# Reshaping a nanobody against a Xanthomonas aspartyl protease

The starting design is a 124-residue nanobody that sits against an aspartyl protease family protein from Xanthomonas sp. XNM01, using all three CDR loops and some framework.

Target: MRLVHSIVLGVSLLIAAAPTQAMASPGTGAHPFELSSTGHIVVPAEINRRAVYLVVDTGAAASVIDAAAAESLGMTPAAGADAVATGAGGAGLRLQTSHGNQFRFAGTETSDFTFRIMDLGHVVRALAADGRPIIGVVGVDWLERHGATISYSERTISTTR

Starting nanobody: QVKLEESGGGSVQTGGSLRLTCAASGRVHGIIIMGWFRQAPGKEREFVSGIATFPTNTGYADSVKGRFTISRDNAKNTVDLQMNSLKPEDTAIYYCAALTADDDGDGPEDERYWGQGTQVTVSS

Co-folded model of the target and the binder:
Amino acid sequence: MRLVHSIVLGVSLLIAAAPTQAMASPGTGAHPFELSSTGHIVVPAEINRRAVYLVVDTGAAASVIDAAAAESLGMTPAAGADAVATGAGGAGLRLQTSHGNQFRFAGTETSDFTFRIMDLGHVVRALAADGRPIIGVVGVDWLERHGATISYSERTISTTR
Amino acid sequence: QVKLEESGGGSVQTGGSLRLTCAASGRVHGIIIMGWFRQAPGKEREFVSGIATFPTNTGYADSVKGRFTISRDNAKNTVDLQMNSLKPEDTAIYYCAALTADDDGDGPEDERYWGQGTQVTVSS
């Protein structure tokens, strides 16, 4: 019996066993990342067909784009800015939401993805010291949705969907 | 799903300090911003300070910049507001607030939660 079952083909057709190390094909599905000088995971991606650099952070509940970059990426904030930190007069920490984005990262394309938009200017400046204009963060919302695996030893990210 | 409890309020003289703590419980892993608002008698509730999860990003109302410091302890799911150089104008009820992410696009917008408030009184 071919354990492969055309698993690879089938990836649509399931499951191989023993010596089952095809369980992951890191070399075929794994996408490299770099570590910044501050230890952040830096990745290339595309948002609405525009090439960008992002940080991957498992501690971030949501994926966030720097407000200064949002318009150039074709993001339209939803009506009614929604910010815990916004009060009378508009001072403080603002958070906006943009729906319907096309997001391609780690070989996976996500249609209709929601990004949050926030002023990340201090972050962008700090991380740009490594020579890359990082404009946002990929958070748990995307990582869990796509079954992401992060390998520090291989410096790769892979997804199961 | 998120419950917020404030502590640390009280009375202090002008120039004094207080530290407020907000403890979050429940489904806290979805919190993207926590912060503080305040409401003085006869006034609208106003933003004081906020802190986001990634990267640590803080915001302050102009009236408190340089005097107040917000910090977060992710292990305890708490946010502290250190208030120094207090003025009578800082007298208010201080409310903790949290904003949680809505999953995946077809749900309602982000959920906002409020604590019950804690009184801060600064005497001249």

Numbering runs sequentially along each chain, not by an antibody scheme. In CDR1, the binder's I33 rests on target V84, L93 and L95. In CDR2, F54 lies against target A60 and its neighbours, while N57 hydrogen-bonds to the backbone of target D119. In CDR3, L99 touches target V84 and R112 forms a salt bridge with target D82.

Every structure and outcome here is a model's prediction, not a lab measurement. Each mutant is built from, and compared with, the best design so far.

1. Where does G50F/A52I rank in predicted binding? Far below the starting design. In CDR2, G50 grazes target L93 and A52 sits against target M118, but the mutant has no reliable pose. Both substitutions add bulk, so crowding is a plausible cause.

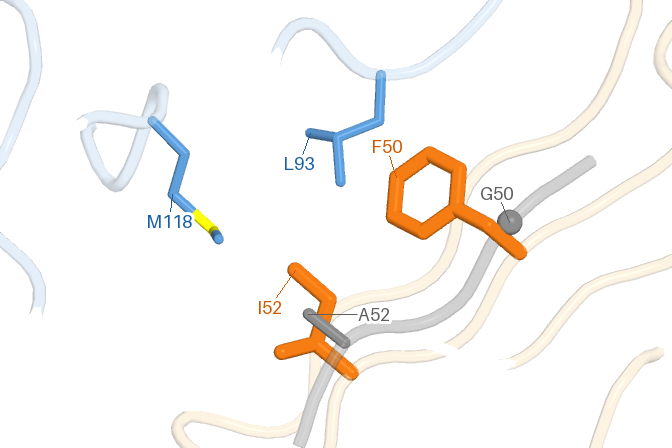
A52I and G50F near target L93 and M118, with old side chains gray, new ones orange and target residues blue. Throughout, dashed lines are the polar contacts of just the one model drawn; the text counts only contacts that most of the models share.

2. Would I33F/T56S/L99F/R112Y hurt the binder's grip? Yes, predicted binding is much weaker, and the model cannot place the mutant confidently. I33, L99 and R112 all meet target V84, and three aromatic rings may not fit there. Tyrosine also cannot keep the salt bridge to target D82. T56's hydrogen bond to target H122 uses backbone, which serine retains.

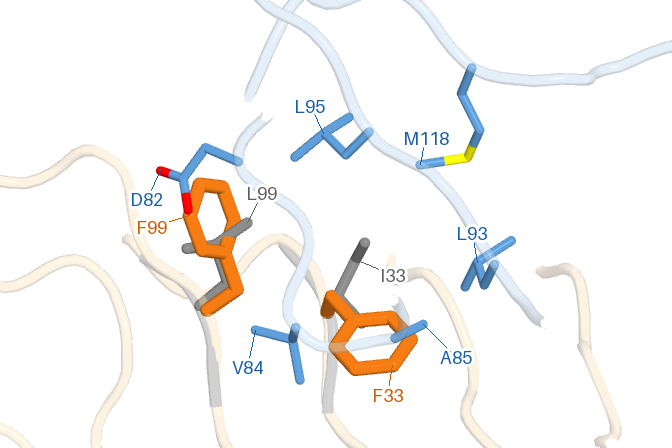
I33F and L99F laid onto the earlier design's pose, near target V84, L93 and L95.

3. Does N57L/D102V give better affinity? No, predicted affinity is poorer, and the pose is uncertain. N57 nestles among target L93, M118 and H122, and leucine cannot reproduce its side-chain hydrogen bond to target D119. That may matter, although D102, which skims target R116, changes too.

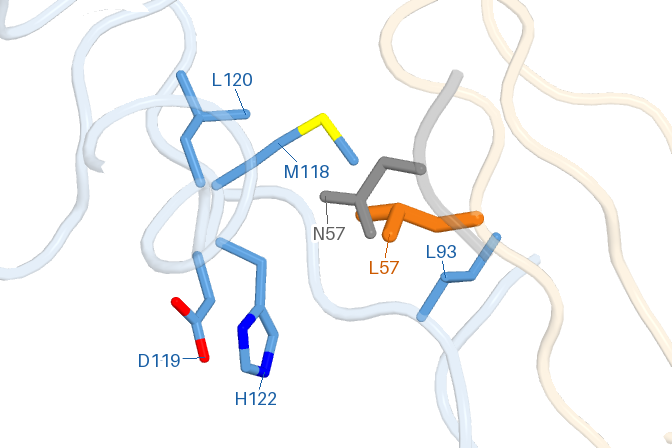
N57L beside target M118, D119 and H122.

4. Does H29R/T53S/P55M/D106G strengthen binding? Yes, the model predicts so, and all four substitutions carry forward. In CDR1, R29 makes a salt bridge with target E144, where histidine only brushed target A61. Flexible M55 keeps proline's contact with target V123 and trades target L120 for H40, while binder F54 gains target M118. S53 touches only lightly and G106 has no lasting contact. The new charge pair and the repacking could both contribute.

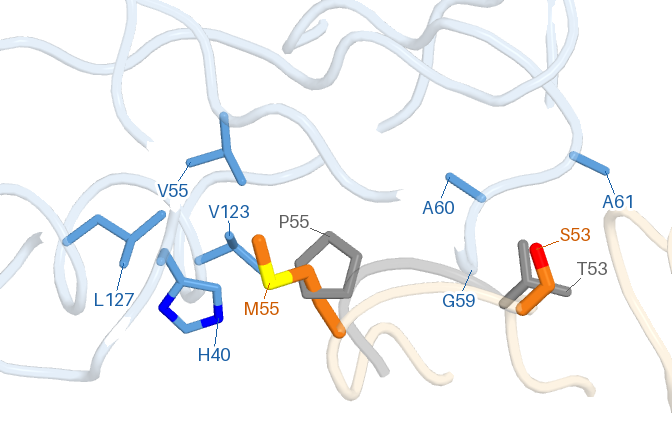
P55M and T53S near target H40, A61 and V123.

5. Is I33A/F54R/G59L/L99T expected to increase affinity? No, a large decrease is expected, with no dependable pose. Alanine shortens the side chain covering target L93 and L95, and arginine brings charge to F54's nonpolar site at target A60, V64, M118 and L120. Either could be costly, as could enlarging binder G59 near target L93 or shrinking L99 beside target D82.

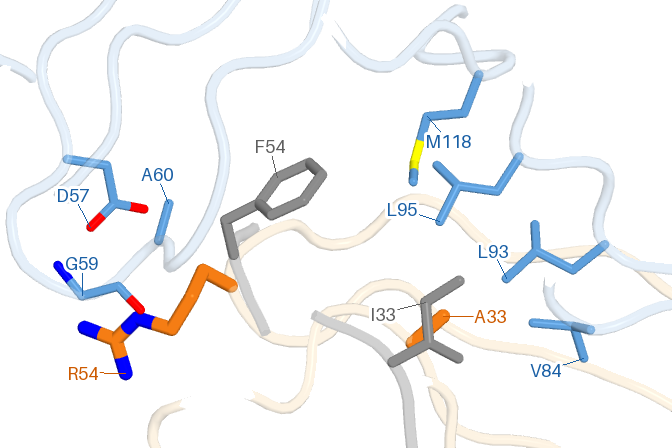
F54R and I33A with target A60, L93, L95 and M118.

6. What's the verdict on G107R? Favourable: predicted binding improves, and the substitution is kept. Glycine at this CDR3 position has no stable contact, whereas arginine lies against target H99 and forms a salt bridge with target D112. Neighbouring binder P108 also gains target T114. Here the credit goes to a single substitution, probably because its long, positive side chain reaches an acidic loop residue.

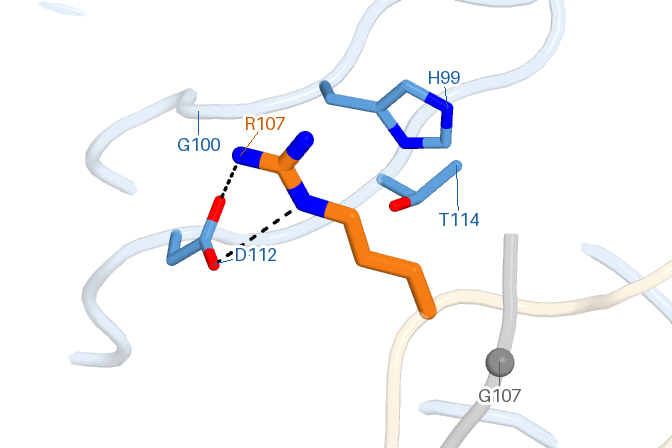
G107R with target H99, D112 and T114.

7. How does L99S/D110Q rank in predicted binding? Below the best design so far. L99 presses on target A83, while serine only grazes target V84. D110 now pairs with target R116, and neutral glutamine exchanges that salt bridge for a hydrogen bond to target T97 and contact with target D82. The gains apparently fail to repay the lost packing and charge pair.

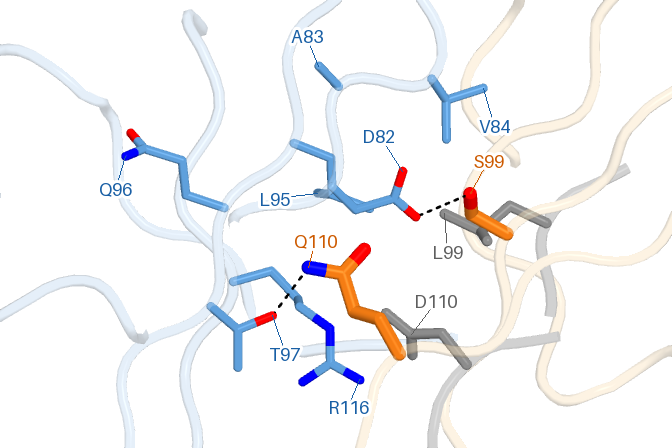
D110Q and L99S near target A83, V84, T97 and R116.

8. Would A52V/F54N/N57D/R112W weaken the grip? Yes, sharply, by the model's estimate. N54 hydrogen-bonds to the backbone of target G59 but gives up phenylalanine's packing on target A60, V64 and M118, a likely cost. Binder D57 loses its hydrogen bond to target H122, and W112 finds no steady partner. V52 adds contact with target L93, while framework F47 leaves target G92.

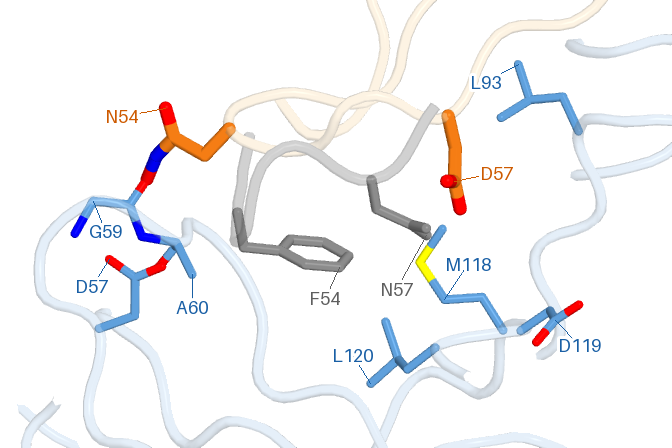
N57D and F54N near target G59, A60 and M118.

9. Does I32P/I33L improve affinity? No, predicted affinity is much poorer, and no convincing pose emerges. I32 rests on target A62, and I33 on target L93, L95 and M118. Proline restricts the CDR1 backbone and leucine moves a branch point, so shape may be the problem even though both remain nonpolar.

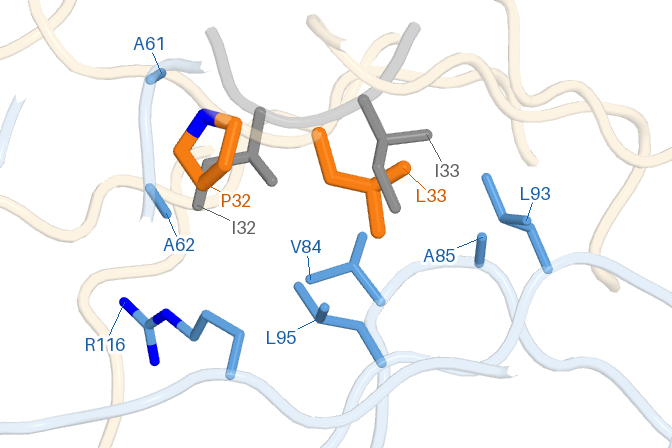
I33L and I32P near target A62, L93 and L95.

10. Does M55L/D110Y make binding stronger? No, modelled binding is far weaker. L55 keeps methionine's contacts with target V123 and V137. Y110 replaces the salt bridge to target R116 with hydrogen bonds to target R116 and T97, and leans on target L95. Losing the charge pair is a suspect, but with contacts gained elsewhere too, the size of the drop is unexplained.

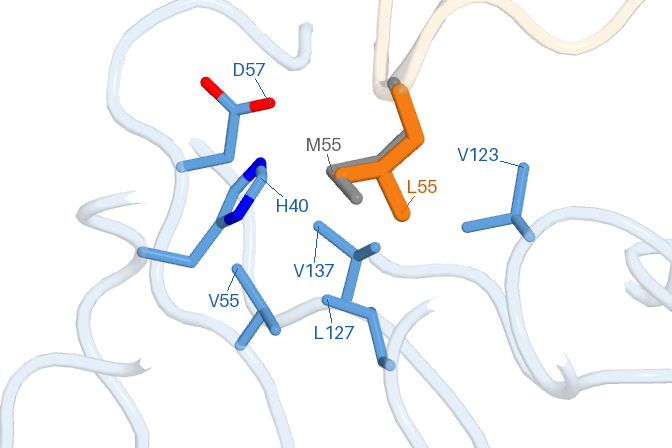
M55L with target V123 and V137.

11. Should G30I/F54W/L99T/R107Y raise affinity? No, a decrease is expected. Y107 stays against target H99 but loses the salt bridge to target D112, the clearest likely cost. The larger W54 keeps target A60 and V64 yet drops M118. T99 moves from target A83 to V84, and I30, like glycine, only skims target A61.

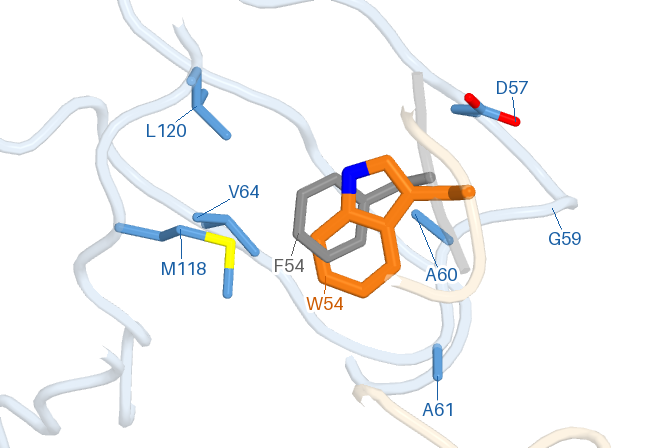
F54W with target A60, V64 and M118.

12. What's the verdict on M55G/N57G/P108Q/R112E? Neutral: predicted binding is about unchanged, and the mutant is not kept. The glycines give up packing on target V123, V137, M118 and H122, and Q108 leaves target T114. However, E112 hydrogen-bonds to the backbone of target A83 and V84, which arginine only brushed, despite the like charge of target D82 nearby. These gains may offset the losses, so neither M55 nor N57 looks indispensable.

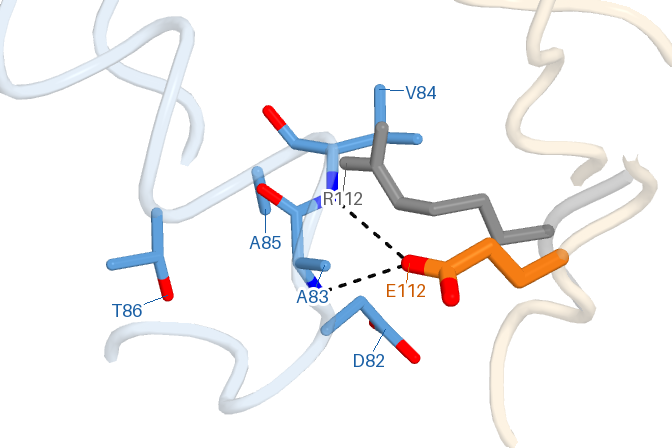
R112E beside target D82, A83 and V84.

13. Where does M34T/R112T rank in predicted binding? Above the best design so far, and both substitutions stay. At the end of CDR3, threonine's hydroxyl can bond to an acid, and T112 hydrogen-bonds to target D82 where arginine had only glancing contacts. The pose shifts, moving binder F47 from target G92 to A88. Position 34 in CDR1 has no steady contact either way, but could act indirectly.

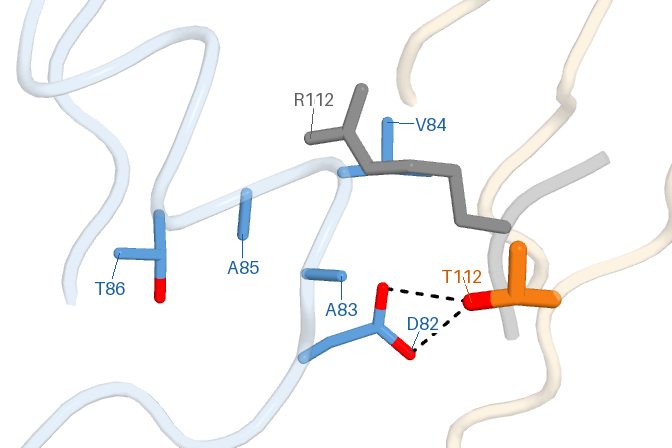
R112T beside target D82, A83 and V84.

14. Would G30I/I51V/L99N/P108H loosen the grip? Yes, it is predicted to. Polar N99 keeps target V84 but loses leucine's contact with target D82, and H108 leaves target T114. Binder positions 30 and 51 stay marginal. The pose shifts and sheds the new contacts of binder F47 and T112, which may explain part of the decline.

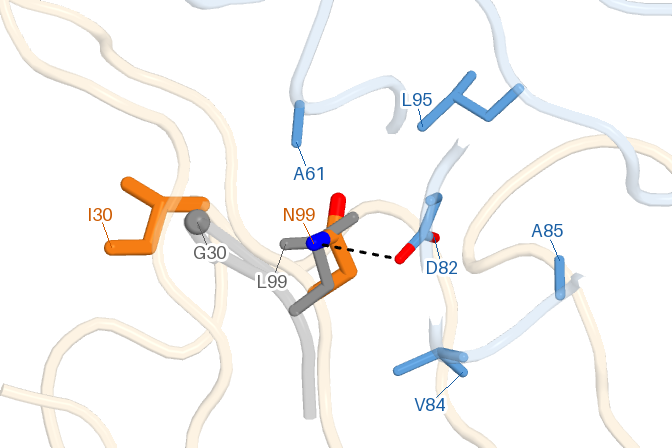
L99N and G30I near target A61, D82 and V84.

15. Does A101L give better affinity? No, computed affinity is poorer. This CDR3 alanine just reaches target R116, and leucine adds only faint contacts with target A61 and D141. The contacts offer no clear cause, though a larger greasy group may be unwelcome beside charged residues.

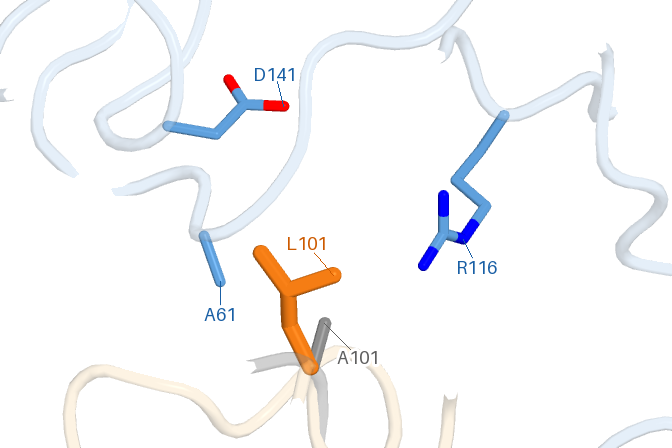
A101L near target A61, R116 and D141.

16. Does I32D/M55Y/T56I/R107Q strengthen binding? No, predicted binding falls a long way. D32 gains a salt bridge with target R116, but Q107 loses target H99 and D112, and Y55 abandons methionine's packing on target L120 and V123. I56 touches only lightly. In the shifted pose, binder I33 and F37 both leave target V84, so one new charge pair seems poor compensation.

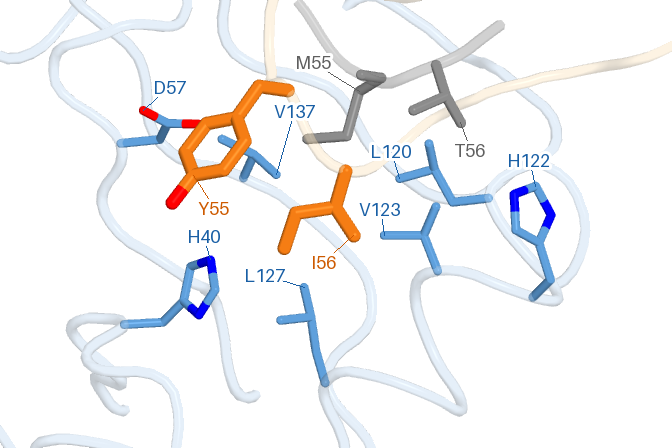
M55Y and T56I near target L120, H122 and V123.

17. Is R29K/G30I/I31A/F54I expected to increase affinity? Yes, an increase is expected, and all four carry forward. I54 keeps target A60 and V64 and adds L120 and V137, suggesting that a branched aliphatic side chain suits this pocket. I30 now settles on target G59 and A61, while K29 and A31 make little or no contact. The pose shifts, and binder S53 hydrogen-bonds to the backbone of target A61 as T112 loses its bond to target D82. G30I also appears in two weaker mutants, so any benefit probably depends on context.

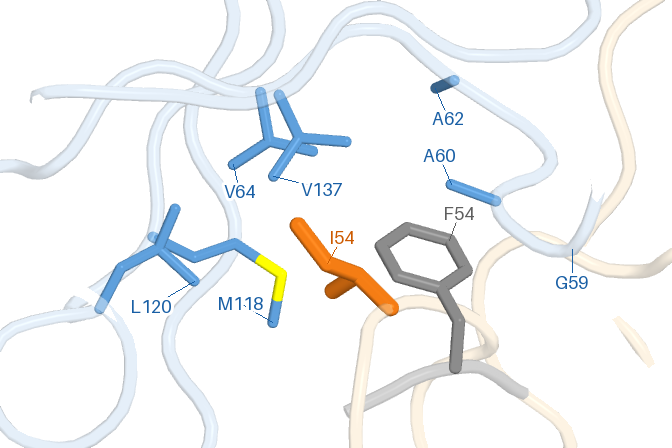
F54I among target A60, V64, L120 and V137.

18. What's the verdict on A31I/M55W/G59L/P108L? Unfavourable, with weaker predicted binding. W55 extends beyond target V123 to target V55, L127 and V137, but L108 loses target T114, and binder I31 and L59 offer little. The pose shifts, taking binder I33 off target V84 and L95. Tryptophan's extra packing may come at the expense of that patch.

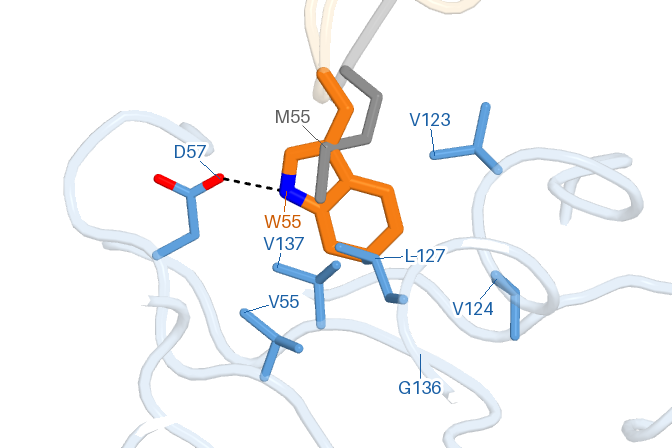
M55W among target V55, V123, L127 and V137.

The best design overall is mutant 17, with a confidently modelled interface and far better predicted binding than the start.

Final nanobody: QVKLEESGGGSVQTGGSLRLTCAASGRVKIAIITGWFRQAPGKEREFVSGIASIMTNTGYADSVKGRFTISRDNAKNTVDLQMNSLKPEDTAIYYCAALTADDDGGRPEDETYWGQGTQVTVSS

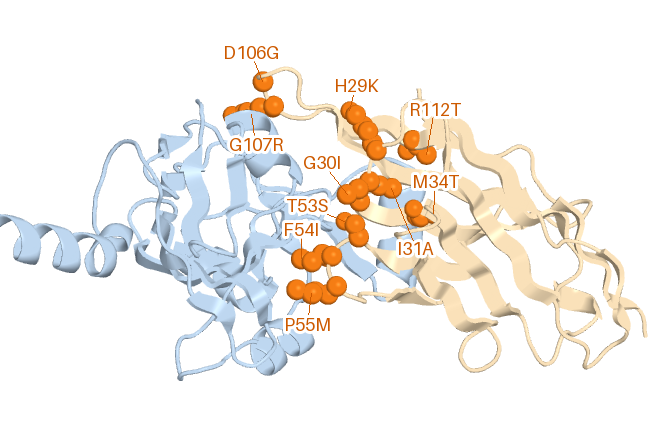
The final complex, with the target pale blue, the binder pale orange and side chains that differ from the start as orange spheres.

What does this target want? The predictions favour aliphatic side chains on two nonpolar patches. Binder I33 and L99, helped by framework F37, cover the patch around target V84, L93 and L95. Every mutant that changes either I33 or L99 ranks lower, though always with other substitutions present. Binder I54 fills the pocket of target A60, V64, L120 and V137, with a small A52 on target M118 and I30 against target A61.

In CDR3, the predictions favour complementary charges: binder R107 for target D112, the one gain shown in isolation, and binder D110 for target R116. Threonine appears to suit binder position 112, although its hydrogen bond does not persist, and M55 and N57 seem more negotiable.

The changes to avoid, on these predictions, are leucine at binder position 101 and, less certainly, added bulk at 50 and 52, polar side chains at 54 and 99, aromatic rings at 112, and anything that removes either CDR3 salt bridge or pulls I33 off its patch.